Client: My target is a radical SAM core domain-containing protein from an Anaerolineae bacterium: MLRRTTQAQFSALVRAARERVPNVNITTDVIVGFPGETDAEFETSAAFIADMDFAGMHVFRYSKRPETAAARMRGHIAGNVAKKRSARLLALAAEQERRFTERNTGQTLPVLWEQVAGSTPDGFNNVGYTDNYIRVSCIHPRALTNLVTLATLQGYDEERGQMRVAPIIGGV

The starting minibinder has 79 residues: SFTIEQTFNKKDAFLMIIGLTITINRFITIRLVFFDDDDDDDFGIAASVRSDDNAVVVVVDDDDNDTITVTITVDDRRR

Co-folded model of the target and the binder:
Amino acid sequence: MLRRTTQAQFSALVRAARERVPNVNITTDVIVGFPGETDAEFETSAAFIADMDFAGMHVFRYSKRPETAAARMRGHIAGNVAKKRSARLLALAAEQERRFTERNTGQTLPVLWEQVAGSTPDGFNNVGYTDNYIRVSCIHPRALTNLVTLATLQGYDEERGQMRVAPIIGGV
Amino acid sequence: SFTIEQTFNKKDAFLMIIGLTITINRFITIRLVFFDDDDDDDFGIAASVRSDDNAVVVVVDDDDNDTITVTITVDDRRR
Repeated sequence: MLRRTTQAQFSALVRAARERVPNVNITTDVIVGFPGETDAEFETSAAFIADMDFAGMHVFRYSKRPETAAARMRGHIAGNVAKKRSARLLALAAEQERRFTERNTGQTLPVLWEQVAGSTPDGFNNVGYTDNYIRVSCIHPRALTNLVTLATLQGYDEERGQMRVAPIIGGV
Repeated sequence: SFTIEQTFNKKDAFLMIIGLTITINRFITIRLVFFDDDDDDDFGIAASVRSDDNAVVVVVDDDDNDTITVTITVDDRRR
């Protein structure tokens, strides 16, 4: 009950950021297995997190720390329960990252090219990140490392687990 | 420039979410950390920013009893 008020406040912050910065990358950090966490509370929280459409999340398992107030609490969560909850949120994190990435298909965004991950008969496999931190790749005759280029997001490449893009390069 | 302001109730904290990272572009990142103050069981917020030129200011205003207000001001004249 009380957590629904805090959910609205998180949603308001996220909504305000998205209204001001189109395609903003918002990720979250979550902890599972805090003492007293019930199955019902976990399911409610997981549903809320799913609805927020984060660009990803980092999942932490609660670890008992001596001398904290939490360490003295009753209702510590069994390790197998916390492991199952963590696995569910990690699966959700992967789905959220994929949805955020795919939602940007068709856009032209700045990309910082970071490295060449390999080569193929058709050119170098360049990898980089968009300004809103989408991991992207392209096969190109040149190594693009350390350049910033515009690139058009073409679609998610299942084989490489990356968004495939077409860079816009002057003089080519 | 723009400002985002959000108030959080101290006693209704959502403990499962412990952080938000807002990346405006590759030059500007804001991180909020939500924590439980072990000494008096109070909800807290800490903010940090990565910005090349102080284009972002985050103010955390800890009201003495009920609320914390986070104010994010972004100077986007350089973008």

Where do they meet?

Consultant: The binder's second strand pairs with the target's strand from Asn25 to Ile31. Its first strand lies along the target helix bearing Phe10, and the loop between them reaches target Phe42 and Ile49. All structures and outcomes here are computational predictions, not assay results.

Client: How does the candidate N9D+I18V fare?

Consultant: It ranks about level, so the start remains the running best. Binder Asp9 adds a hydrogen bond to target Gln9, while Val18 keeps the strand pairing but loses target Val30.

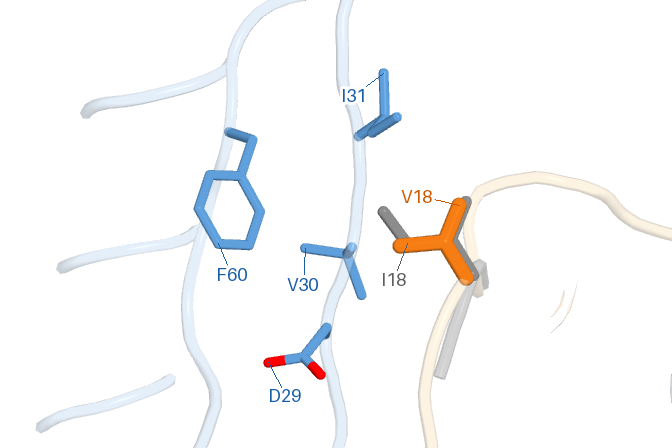
I18V beside target Asp29, Val30 and Ile31, with the old side chain gray, the new one orange and target residues blue. Only one of the repeated predictions is pictured each time, with dashes for its possible hydrogen bonds; some don't hold up in repeat predictions, and the text doesn't count them.

Client: And L32D+F34H?

Consultant: It comes out far behind in the prediction, with no reliable placement. These third-strand positions sit near target Leu13 and Phe10, so polar replacements may suit that greasy patch poorly.

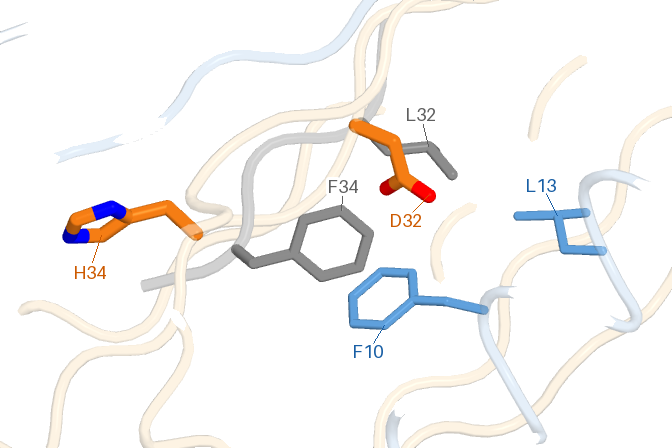
F34H and L32D with target Phe10 and Leu13.

Client: What about R26Y+D38Y?

Consultant: Predicted binding hardly changes, and neither is kept. Binder Tyr26 trades a salt bridge with target Asp131 for hydrogen bonds to the target backbone and contact with its Leu112, perhaps an even exchange. Binder Tyr38 reaches the target's Phe34.

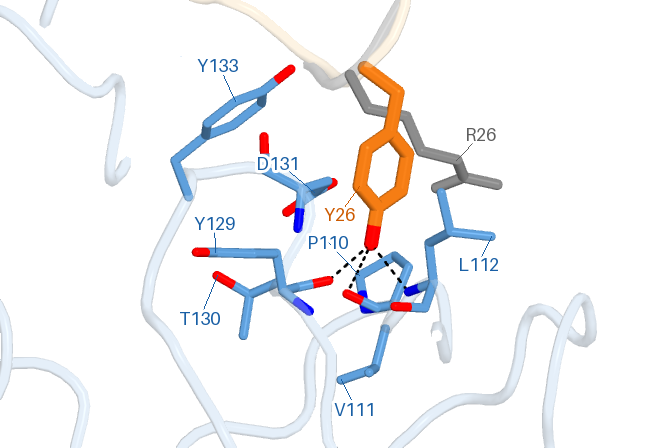
R26Y among target Pro110, Leu112, Tyr129 and Asp131.

Client: F2E+T23W?

Consultant: It ranks far worse. Binder Glu2 gains a salt bridge with target Arg20, and Trp23 reaches target Tyr133 and Thr27. However, binder positions 2 and 24 both lose target Val21, and that hydrophobic cover may matter more.

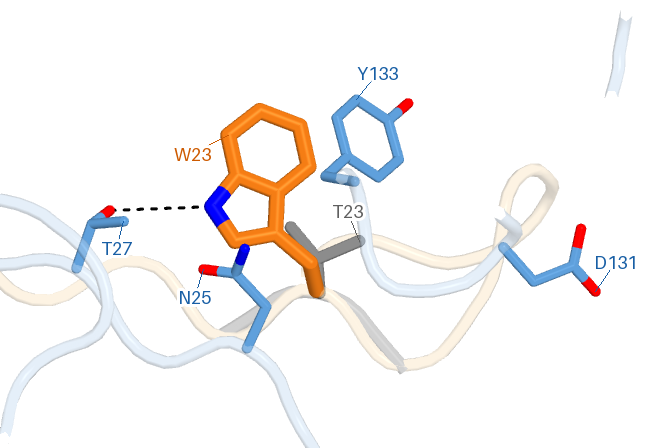
T23W near target Asn25, Thr27 and Tyr133.

Client: What does F2W+I17L do?

Consultant: It roughly ties with the start, which stays. Binder Trp2 still covers target Arg20 and Val21. In the loop, Leu17 exchanges target Phe10 and Ile49 for Thr28 and Phe54, plausibly a similar hydrophobic fit.

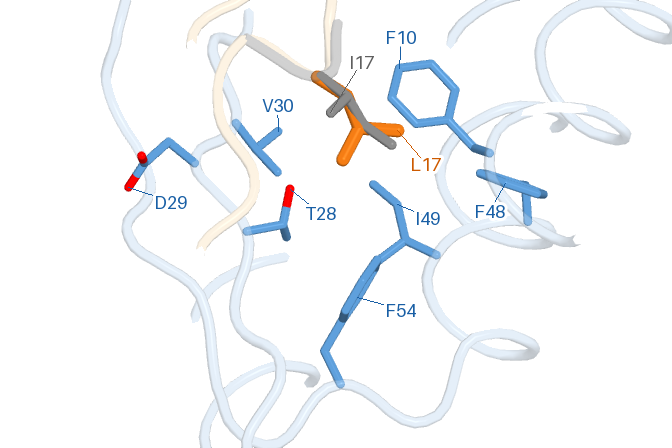
I17L among target Phe10, Thr28, Phe48 and Phe54.

Client: And I4A+F8D+D12E+M16F?

Consultant: That is predicted to impair binding severely, leaving no dependable pose. Shrinking binder Ile4 and charging Phe8 probably strip hydrophobic surface from against the target helix, though no single mutation can be blamed.

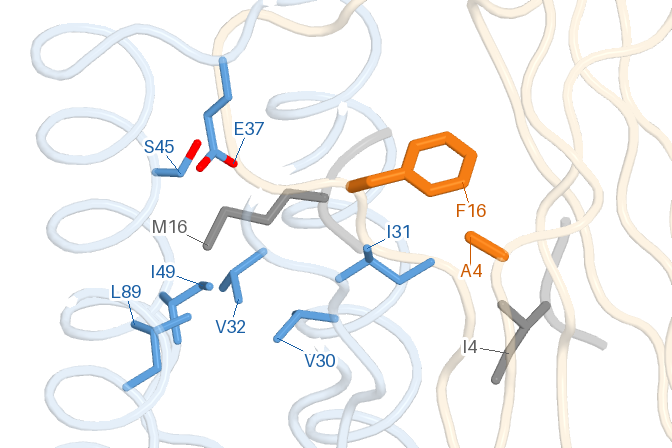
M16F and I4A, with target residues including Ile31, Ser45 and Ile49.

Client: How about M16A+I24E?

Consultant: It falls far behind in the prediction, again without a trustworthy pose. Alanine probably cannot fill binder Met16's space by target Phe42 and Ile49, and Glu24 would put a charge beside target Val21.

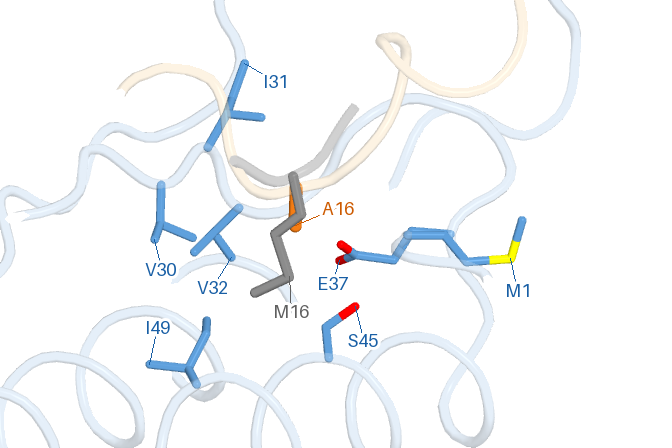
M16A near target Ile31, Ser45 and Ile49.

Client: F14Y+I17V+T23K+F34Y?

Consultant: This candidate ranks worse. The binder's shorter Val17 loses target Phe48, and Tyr14 turns toward target Phe34 and Glu37. Binder Lys23 and Tyr34 preserve the earlier contacts, so the loop may be responsible.

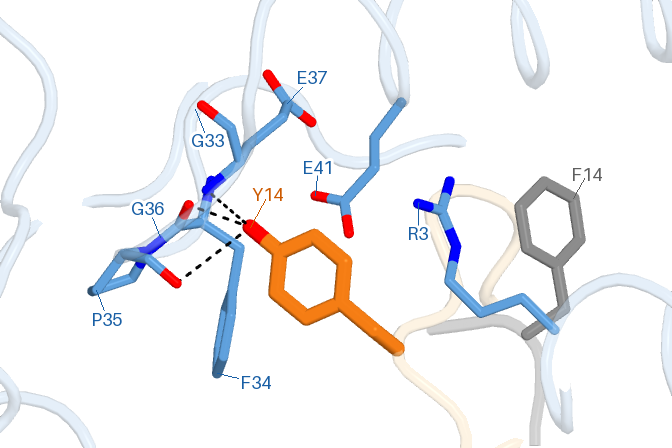
F14Y near target Phe34 and Glu37, with the old binder laid onto the new pose.

Client: What happens with I4L+M16H?

Consultant: It ranks about the same and is not adopted. Binder Leu4 keeps the same helix contacts. His16 gives up hydrophobic partners but hydrogen-bonds to target Glu37 and Ser45, suggesting that polar contacts can compensate here.

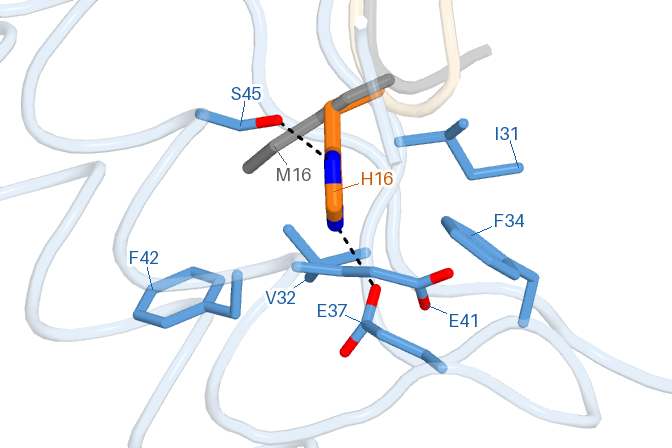
M16H among target Glu37, Glu41, Phe42 and Ser45.

Client: And F14L+D36P?

Consultant: It comes out ahead in the prediction and becomes the running best. Where binder Phe14 only grazes the target, Leu14 settles against target Thr6, Gln7 and Phe10, perhaps because the smaller, branched side chain fits better. Binder position 36 makes no lasting contact either way, but an indirect contribution remains possible.

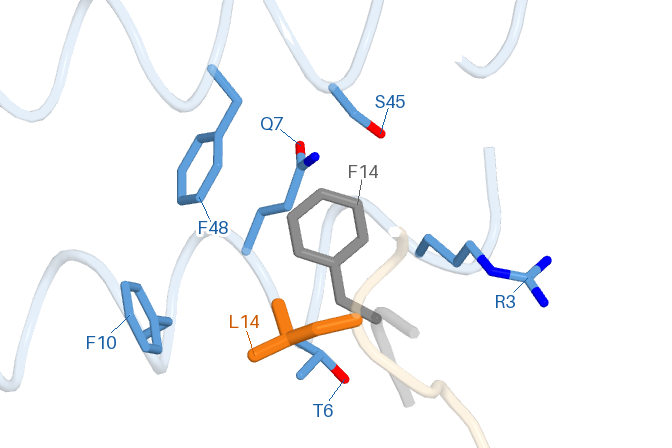
F14L beside target Thr6, Gln7 and Phe10.

Client: From there, T7L+N9Y+I17R+I18F?

Consultant: It ranks far worse, and the binder shifts. Arg17 abandons the target's Phe10, Phe48 and Ile49 cluster, which probably disfavors a charge. Binder Phe18 moves toward that cluster, losing its backbone pairing with target Asp29, and Tyr9 loses the hydrogen bond to target Gln9.

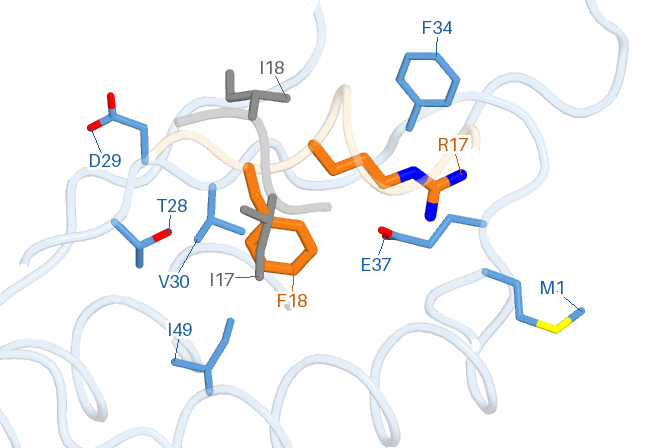
I18F and I17R with target Asp29, Val30, Phe34 and Ile49.

Client: What about F8K+D12E?

Consultant: The pair is predicted to impair binding greatly. The pose moves and both positions disengage, losing binder Phe8's contact with target Phe10 and Leu13, and Asp12's hydrogen bonds around target Thr6. Even a charge-preserving mutation might spoil such geometry, though D12E never appears alone.

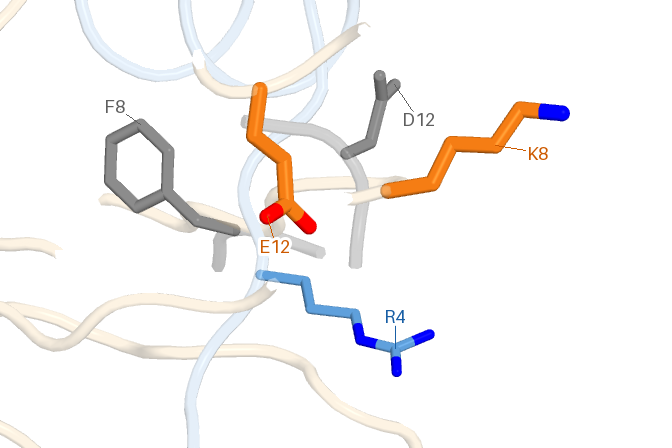
D12E and F8K with target Arg4, the old binder laid onto the new pose.

Client: F35Y+F43M?

Consultant: This ranks better, so both carry forward. Binder position 35 has no stable target contact, and Met43 meets target Thr6 just as phenylalanine does. Binder Thr7 gains a backbone hydrogen bond to target Gln9, but the contacts don't clearly explain the gain.

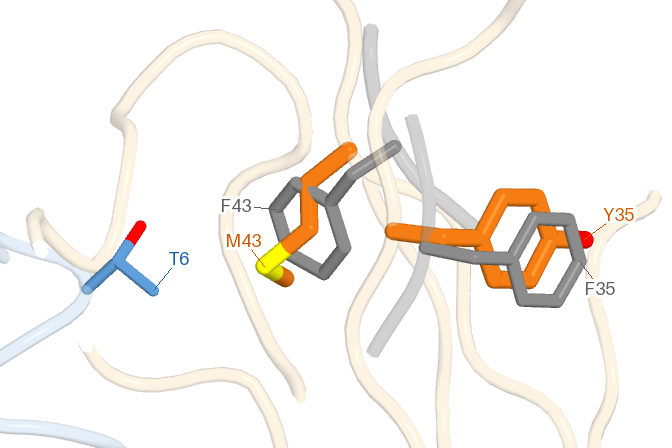
F43M and F35Y with target Thr6.

Client: How does A13P+I18T+D41G+A46K do?

Consultant: It is predicted to improve binding and becomes the running best. Binder Thr18, branched like isoleucine and suited to strands, keeps its pairing with target Asp29 despite less side-chain contact. The other three make no persistent target contact, so the cause is unclear.

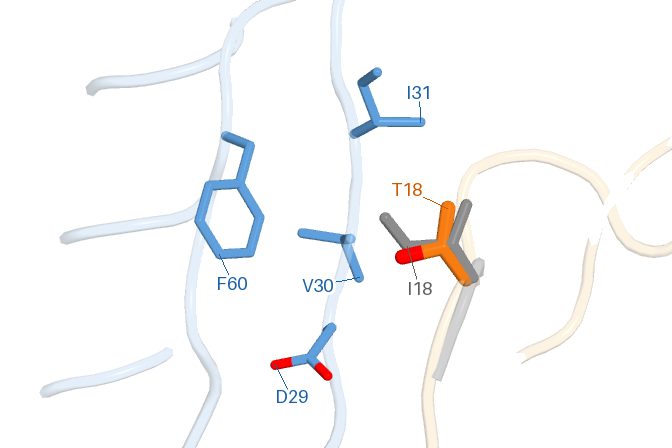
I18T beside target Asp29, Val30 and Ile31.

Client: And F8L+D12H+L14T+N25R?

Consultant: It comes out far behind in the prediction. Binder Leu8 loses target Gln9 and Leu13, His12 retains only part of the hold on target Thr6, and Thr14 loses target Gln7. Binder Arg25 still meets target Asp131, so thinner helix contact seems the likelier cause.

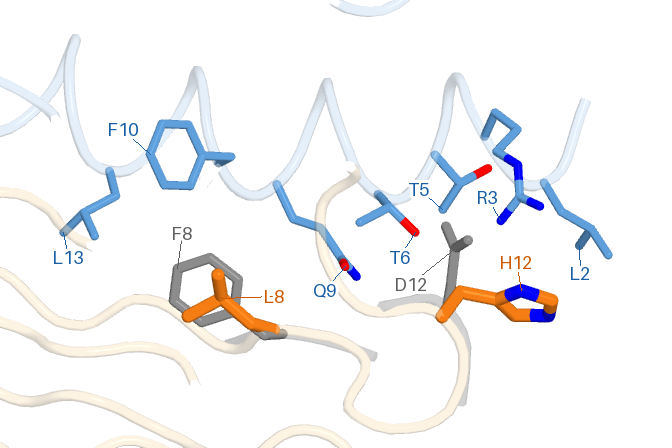
D12H and F8L near target Thr6, Gln9, Phe10 and Leu13.

Client: What does F2E+L14D do?

Consultant: It ranks worse. Binder Glu2 loses target Val21 and only brushes Arg20, while Asp14 loosens from target Thr6, Gln7 and Phe10. Carboxylates seem poor substitutes for these hydrophobic side chains.

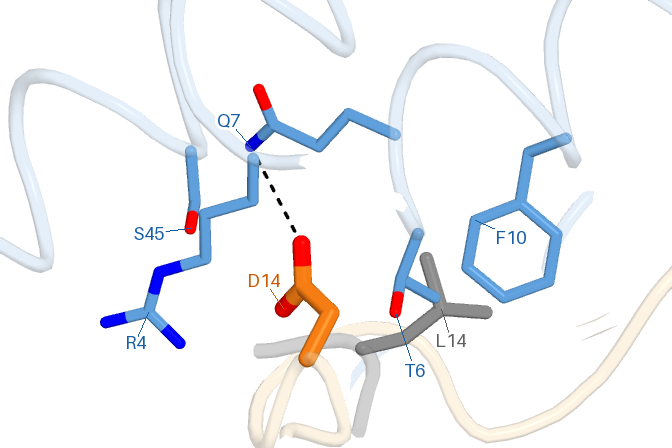
L14D beside target Thr6, Gln7 and Phe10.

Client: How about F2D+Q6H+D12L+F34I?

Consultant: It is predicted to impair binding sharply. Binder Asp2 loses target Val21, and Leu12 forfeits the hydrogen bonds to target Thr6. Binder His6 adds helix contacts and Ile34 keeps target Phe10, apparently without compensating.

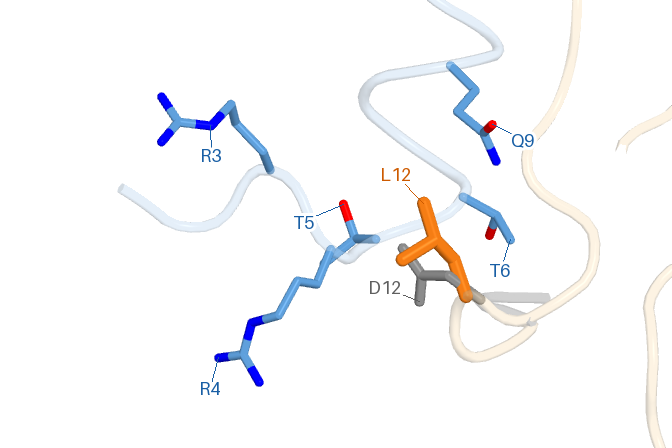
D12L near target Arg3, Thr5 and Thr6.

Client: Which design ranks best overall?

Consultant: The one carrying A13P+F14L+I18T+F35Y+D36P+D41G+F43M+A46K. It ranks far better than the start, with a confidently predicted interface: SFTIEQTFNKKDPLLMITGLTITINRFITIRLVFYPDDDDGDMGIKASVRSDDNAVVVVVDDDDNDTITVTITVDDRRR

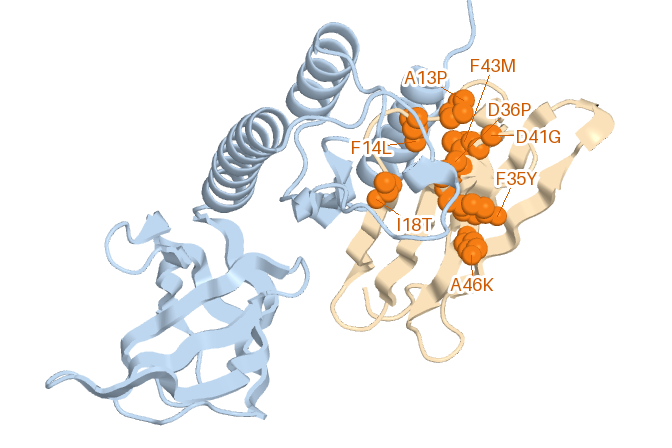
The final complex, with the target pale blue, the binder pale orange and side chains that differ from the start as orange spheres.

Client: So what does this target want from a binder?

Consultant: The predictions favor backbone pairing from binder positions 16 to 23 along target Asn25 to Ile31, flanked by hydrophobic cover. On the binder, that means an aromatic at 2 and aliphatic residues at 4 and 24 toward the helix end at target Val21, with Phe8, Leu14, Ile17, Leu20 and Phe34 around target Phe10.

The favored design also keeps binder Asp12 hydrogen-bonded to target Thr6, and binder Arg26 and Arg31 paired with target Asp131 and Asp29. Binder position 16 tolerates histidine, 18 valine or threonine, and 26 tyrosine.

Candidates rank worse when they put charges at binder positions 2, 8, 14, 17, 24 or 32, or replace Asp12. Since the mutations come in groups, each of these preferences is an inference.